Mutating a nanobody against the copper chaperone PCu(A)C

The target was the copper chaperone PCu(A)C from Sphingomonas, possibly a single domain of it: MRFFSLLALPLLATAAAPAQGPAVHVTGWARATVPGQTGSAAYLSIHNGQRTADRLLAVATPAAAKATIHTTSTAGGVVRMRAAGPLPVGAGQMVEMKPGGMHVMLTGLKAPLRVGQQLPLTLRFQRGGLVRTSVPISLEGGGGGHRH

The starting nanobody, numbered sequentially along its chain, was: EVQLQASGGGFVQPGGSLRLSCAASGYLFRYLDIGWFRQAPGKEREFVSAISGRGGSLTYYADSVKGRFTISRDNSKNTVYLQMNSLRAEDTATYYCAPGPDVAIIRPLGFYKYWGQGTQVTVSS

Structure prediction before any mutation:
């Protein structure tokens, strides 16, 4: 008896993994700093691949004391910025942040953000839970999901 | 350390004009979002105007200067300009330039620590 067919089957325990359906996907970038800057901004692209709406409740990074979502509004040609509450992301929706608009404000930077580094981020979604990612630090946008 | 140098201040009569310059050496300056700020004696430093990096496609102004001041940049000279027209006595202040984290959220306090000496603008008859 040569056996062992037997064995091949254990591997099929892979059946335990089918629950990884579509999820929330996050890409983006963060602005590099020069000496003397103690704050910066990150610009995220958030795709809710879930079948239900979700809300981004919080953002965190070990690189800064605080990371908060801010929105802008224009009244009389003057742009005003304020902290946003939880950010809704509809089922299948893409929310995209851009310079001069919505962004993640980073305050109390622990060290300069340098071009070529990655900024680790943890996003907490109401339904999707914690999403851990990192985004490239650059002088201006681009970079997104593919590596250099 | 990168140091931004503000210059071009002076004495001018009400209704007059001045152009301020903000310059630094180094290639990074042209990528920075730059704000102008001013501080009168006994007052808090306040935002005046901001311009986005590279071609300066986004510009912002405080209500008190909108329509009178124009911000621009010339990356070949690593310089940001503030053209100040129709000057008033209340524009009298020391003017500073500084980088910010985003052109829409440039705030004078808490984001930059190397303010330098600034340049004095005095509007008086």
């Amino acid at each position: 008896m040569r056996f062992f067919s037997l064995l091949a089957l254990p591997l099929l325990a892979t059946a335990a993994a089918p629950a990884q359906g579509p999820a929330v996907h996050v890409t983006g970038w963060a602005r590099a700093t020069v000496p003397g800057q103690t704050g910066s901004a990150a610009y995220l692209s958030i795709h809710n691949g879930q079948r239900t709406a979700d809300r981004l409740l919080a953002v965190a990074t070990p690189a800064a004391a605080k990371a908060t979502i801010h929105t802008t509004s224009t009244a009389g040609g003057v742009v005003r910025m304020r902290a946003a509450g939880p950010l809704p992301v509809g089922a299948g929706q893409m929310v995209e942040m851009k310079p001069g608009g919505m962004h993640v404000m980073l305050t109390g930077l622990k060290a300069p953000l340098r071009v070529g580094q990655q900024l680790p981020l943890t996003l907490r979604f109401q339904r999707g839970g914690l999403v851990r990612t990192s985004v490239p630090i650059s002088l201006e946008g681009g970079g997104g999901g593919h590596r250099h | 350390e990168v140091q931004l140098q503000a210059s071009g201040g002076g004495f001018v009569q009400p209704g007059g004009s001045l152009r301020l310059s903000c310059a630094a050496s180094g290639y990074l300056f042209r990528y920075l979002d730059i704000g102008w700020f001013r501080q009168a004696p006994g007052k808090e430093r306040e935002f005046v105007s901001a311009i986005s990096g590279r071609g300066g496609s986004l510009t912002y102004y405080a209500d008190s200067v909108k329509g009178r001041f124009t911000i621009s940049r010339d990356n070949s000279k690593n310089t940001v300009y503030l053209q100040m027209n129709s000057l008033r006595a209340e524009d009298t202040a020391t003017y500073y330039c500084a980088p910010g984290p985003d052109v829409a959220i440039i705030r004078p306090l808490g984001f930059y620590k190397y303010w330098g000496q600034g340049t004095q603008v005095t509007v008086s008859s």

None of these binders was made or tested, and all structures and binding effects are predictions.

The first trial paired R54P in CDR2 with I105Q in CDR3, and the calculation favored it. The binder's R54 had formed a salt bridge with target E140, which proline only grazed. Meanwhile, glutamine at 105 kept the isoleucine's contacts with target M81 and M105, gave up H103, and added a hydrogen bond to H70. Binder P101 also reached target M105. An amide may have suited this mix of methionine and histidine, though neither mutation could be credited alone. This design became the template, the running best on which the next mutations were made.

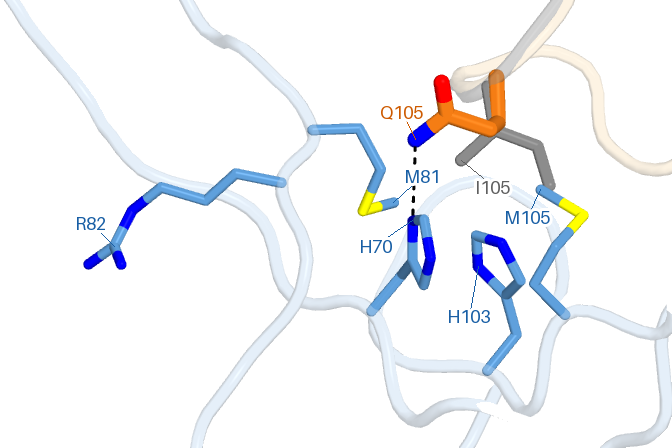
I105Q near target H70, M81, H103 and M105, with the old side chain in gray, the new one in orange and target residues in blue. Dashes in these pictures mark polar contacts in a single prediction; the text follows the consensus of the predictions, so the two can differ.

The second trial, A104E in CDR3, was strongly disfavored. The alanine had rested against G100 in a target loop, and with glutamate the nanobody could not be placed reliably. A long, charged side chain probably had little room so close to the target's backbone.

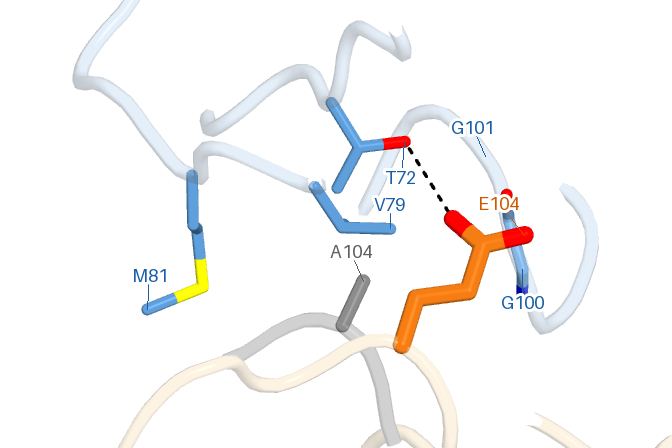
A104E with target V79, M81 and G100.

Next came P99T, also in CDR3, which the calculation disfavored by a wide margin. Proline had leaned on target Q37, whereas threonine found no lasting partner. The losses spread: the backbones of binder Y31 and G110 lost their hydrogen bonds to target R31 and T38, and binder D102 no longer lay against target Y43. The proline ring may have been holding the loop in shape.

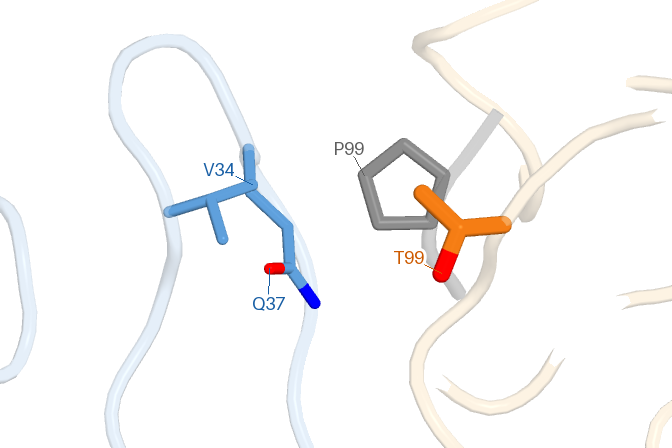
P99T beside target V34 and Q37.

In the fourth trial, P99G and D102R together were heavily disfavored, and no dependable binding geometry emerged. In the template, binder D102 had hydrogen-bonded to target Y43 and the backbone of target G100, while touching H103. Arginine reversed that charge and added length, and glycine removed the ring that met target Q37. Either change could have been enough.

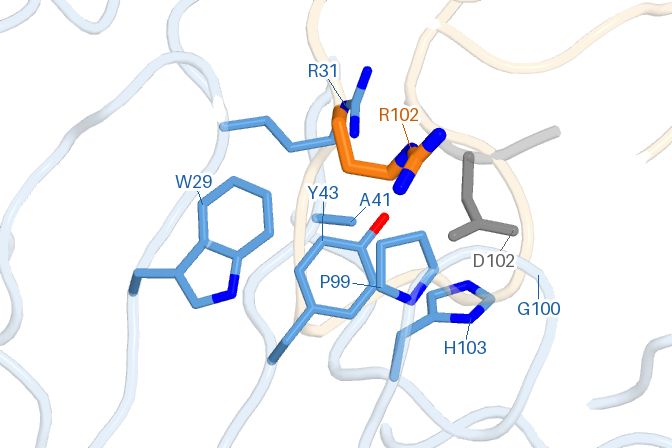
D102R overlaid on the template's pose, near target Y43, G100 and H103.

The fifth trial made P99Y alone, and this too was strongly disfavored. Tyrosine touched target V34 instead of Q37, but binder G110 and F111 lost their backbone hydrogen bonds to target T38, and F111 came away from G39. Since both a small and a large replacement had disturbed distant contacts, proline's constraint on the backbone looked more important than its size.

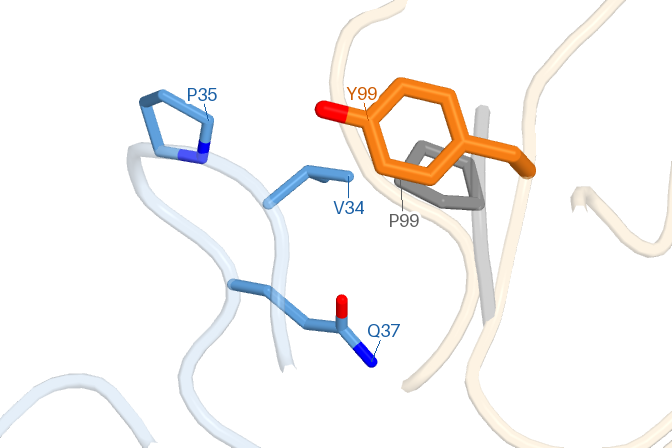
P99Y with target V34, P35 and Q37.

The calculation favored the sixth trial, L28I in CDR1. Leucine and isoleucine both sat against target V34 and L139, so the contacts did not explain the gain. Moving the branch closer to the backbone may have improved the fit to this hydrophobic patch. The template now included I28.

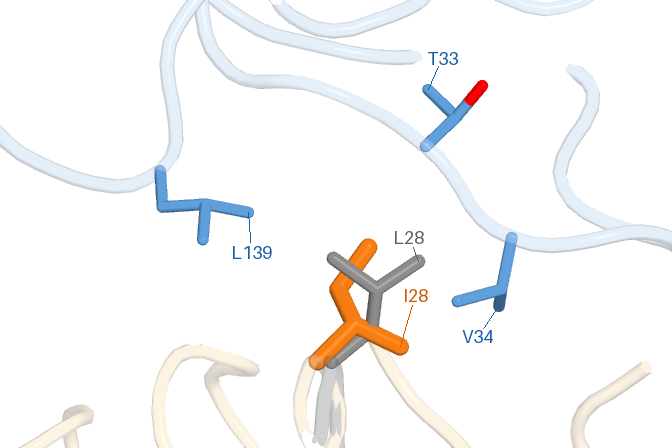
L28I near target T33, V34 and L139.

For the seventh trial, D33K in CDR1 was combined with Y112R in CDR3, and the pair was sharply disfavored. The model no longer settled on a credible complex. Binder D33 had made a salt bridge with target R31, so lysine would have set like charges face to face. Binder Y112 had covered target G36 and Q37, where a flat ring plausibly fitted better than arginine. The two effects could not be separated.

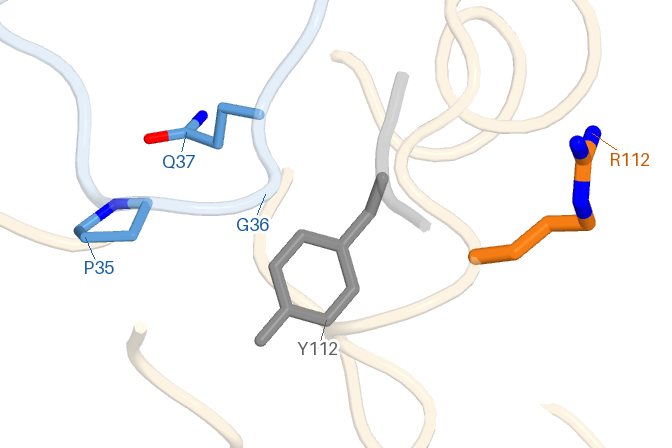
Y112R overlaid on the template's pose, beside target P35, G36 and Q37.

The eighth trial, Q105V with F111Y in CDR3, was neither favored nor disfavored. Valine kept the contacts that glutamine was by then making with target H103 and M105, but lost M81 and the hydrogen bond to H70. Tyrosine preserved the backbone hydrogen bond to target T38 and the contact with M105, while letting go of G39 and T107. Those lost contacts apparently mattered little in this combination, and the template stayed as it was.

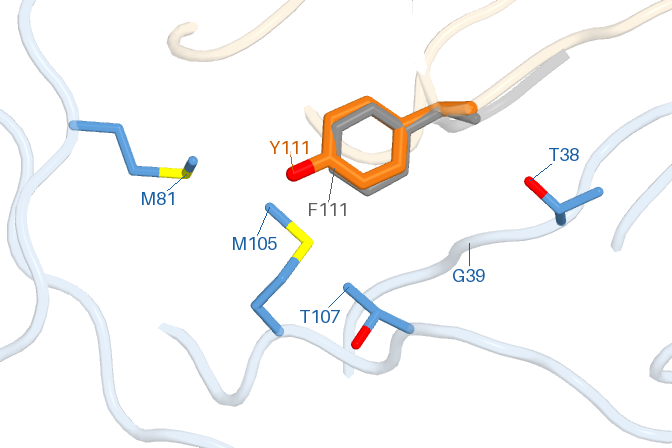
F111Y among target T38, G39, M105 and T107.

D33G and A104G made up the ninth trial, which the calculation disfavored severely. Glycine at 33 could not replace the salt bridge to target R31, and glycine at 104 left target G100, merely brushing V79 and M81. Binder V2 also lost target V34, and Q105 lost its hydrogen bond to target H70. The missing salt bridge was a likely contributor, although added loop flexibility could also have hurt.

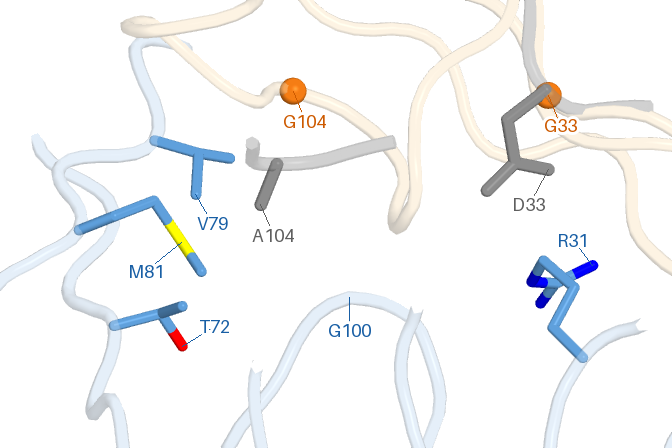
D33G and A104G with target R31, V79, M81 and G100.

In the tenth trial, L58F in CDR2 and F111I were disfavored. Binder position 58 stayed marginal, with leucine skimming target P99 and G100, and phenylalanine only P99. Isoleucine at 111 retained the backbone hydrogen bond to target T38 and the contact with G39, but no longer reached M105 or T107. Losing the ring's reach seemed the likelier cause, though L58F was not ruled out.

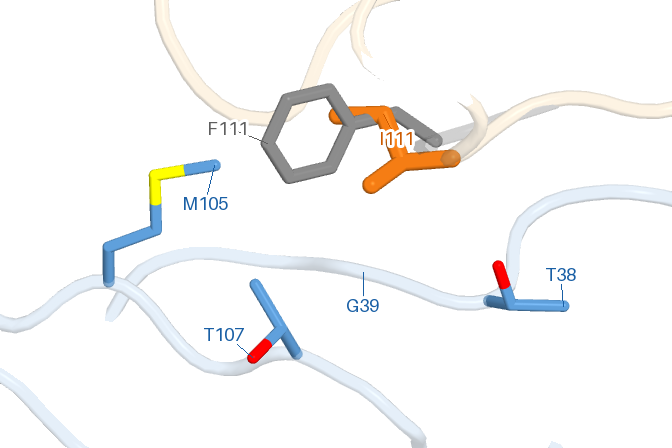
F111I with target T38, G39, M105 and T107.

The eleventh trial took F111Y by itself, and the calculation was indifferent. Tyrosine kept the backbone hydrogen bond to target T38 and lay against M105 and T107, losing only G39. The site evidently accepted either ring, with no apparent benefit from the hydroxyl. This also suggested that Q105V had been roughly neutral in the earlier pair. The template kept F111.

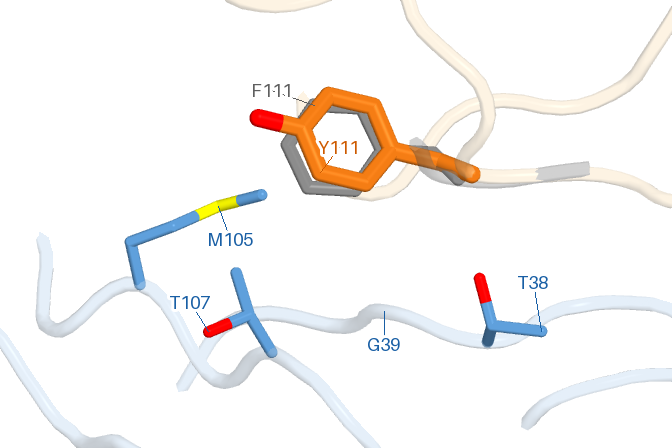
F111Y next to target T38, G39, M105 and T107.

D102K, the twelfth trial, was strongly disfavored, leaving the nanobody without a trustworthy position on the target. The aspartate had nestled among target Y43, P99 and H103, hydrogen-bonding to Y43 and the G100 backbone. Lysine is longer, positive and unable to accept hydrogen bonds through its side chain, so it probably could not stand in for a compact carboxylate.

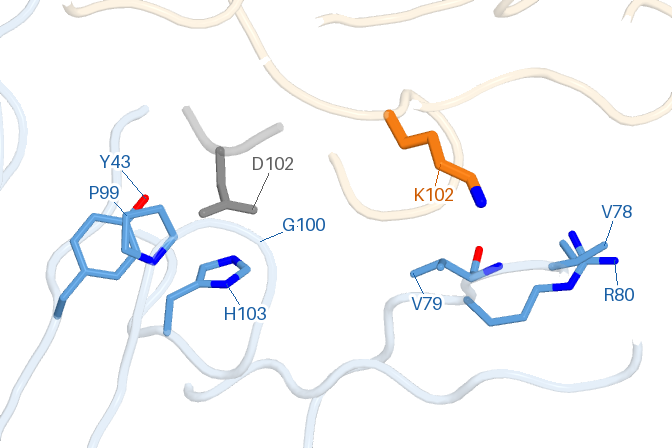
D102K overlaid on the template's pose, near target Y43, P99, G100 and H103.

The thirteenth trial introduced G100L in CDR3, and it was favored. Glycine had only grazed target Q37, and leucine did little more, lightly touching Q37 and R31. The gains appeared on either side, where binder P99 now met target V34 and binder P101 met target G39. Replacing a flexible glycine between two prolines may have steadied the loop. L100 was carried into the template.

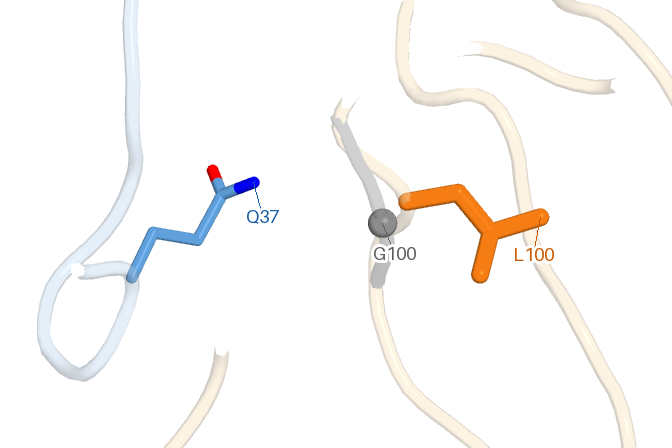
G100L beside target Q37.

With D102L, the fourteenth trial, the calculation strongly disfavored the design. Leucine touched target A41 and H103 but made neither of the aspartate's hydrogen bonds. Binder P101 also lost its backbone hydrogen bond to target R31, while binder A104 and Q105 came away from target G100 and M81, respectively. Because an uncharged residue of similar size also fared badly, the site seemed to need aspartate's polar chemistry, beyond simply excluding long positive side chains.

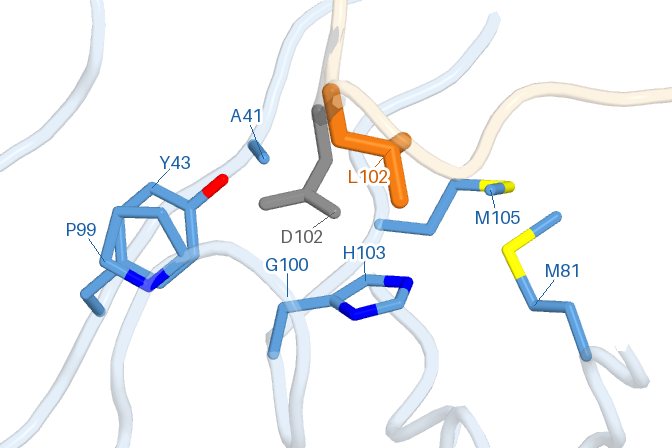
D102L among target A41, Y43, G100 and H103.

The fifteenth trial joined P101F and Y112L in CDR3 and was heavily disfavored. Phenylalanine retained proline's backbone hydrogen bond to target R31 and its contacts with G39, S40 and M105. Leucine at 112 kept target Q37 but lost G36, and binder Y114 lost both P35 and G36. The visible damage lay along that target loop, which pointed toward Y112L, but removing the proline could also have shifted CDR3.

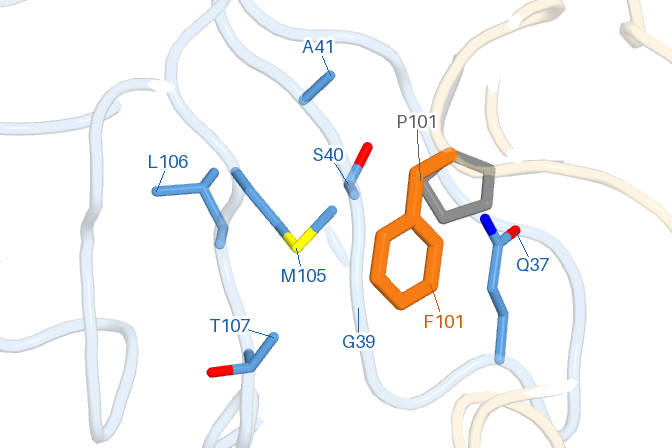
P101F with target G39, S40 and M105.

The best design overall came from the thirteenth trial and carried L28I, R54P, G100L and I105Q. The calculation strongly favored it over the starting nanobody, and its predicted interface was confident.

Its sequence was: EVQLQASGGGFVQPGGSLRLSCAASGYIFRYLDIGWFRQAPGKEREFVSAISGPGGSLTYYADSVKGRFTISRDNSKNTVYLQMNSLRAEDTATYYCAPLPDVAQIRPLGFYKYWGQGTQVTVSS

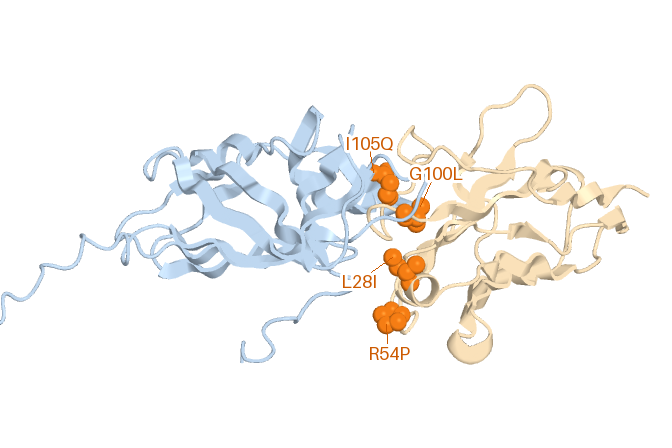
The final complex, with the target in pale blue, the binder in pale orange and the side chains that differ from the start as orange spheres.

So what did this target want from a binder? The predictions favored an aspartate at binder position 102, hydrogen-bonded to target Y43 and the G100 backbone. They also favored keeping D33 opposite target R31, although that aspartate was only ever changed alongside another residue. A hydrophobic side chain at binder position 28 covered target V34 and L139, with isoleucine preferred to leucine.

The target's loop from P35 to G39 was held by backbone hydrogen bonds from binder G110, F111 and K113, and by the rings of Y112 and Y114. Within CDR3, the predictions favored proline at 99, leucine over glycine at 100, a small alanine at 104 and, on evidence from paired mutations, keeping P101, Y112 and an aromatic residue at 111. Binder position 105, beside target M81 and M105, appeared more forgiving, and neither its hydrogen bond to H70 nor the original salt bridge to E140 was present in the final model. The changes to avoid, by these predictions, were a positive or hydrophobic residue at binder position 102, glutamate at 104, loss of the proline at 99 and, less certainly, loss of the negative charge facing target R31.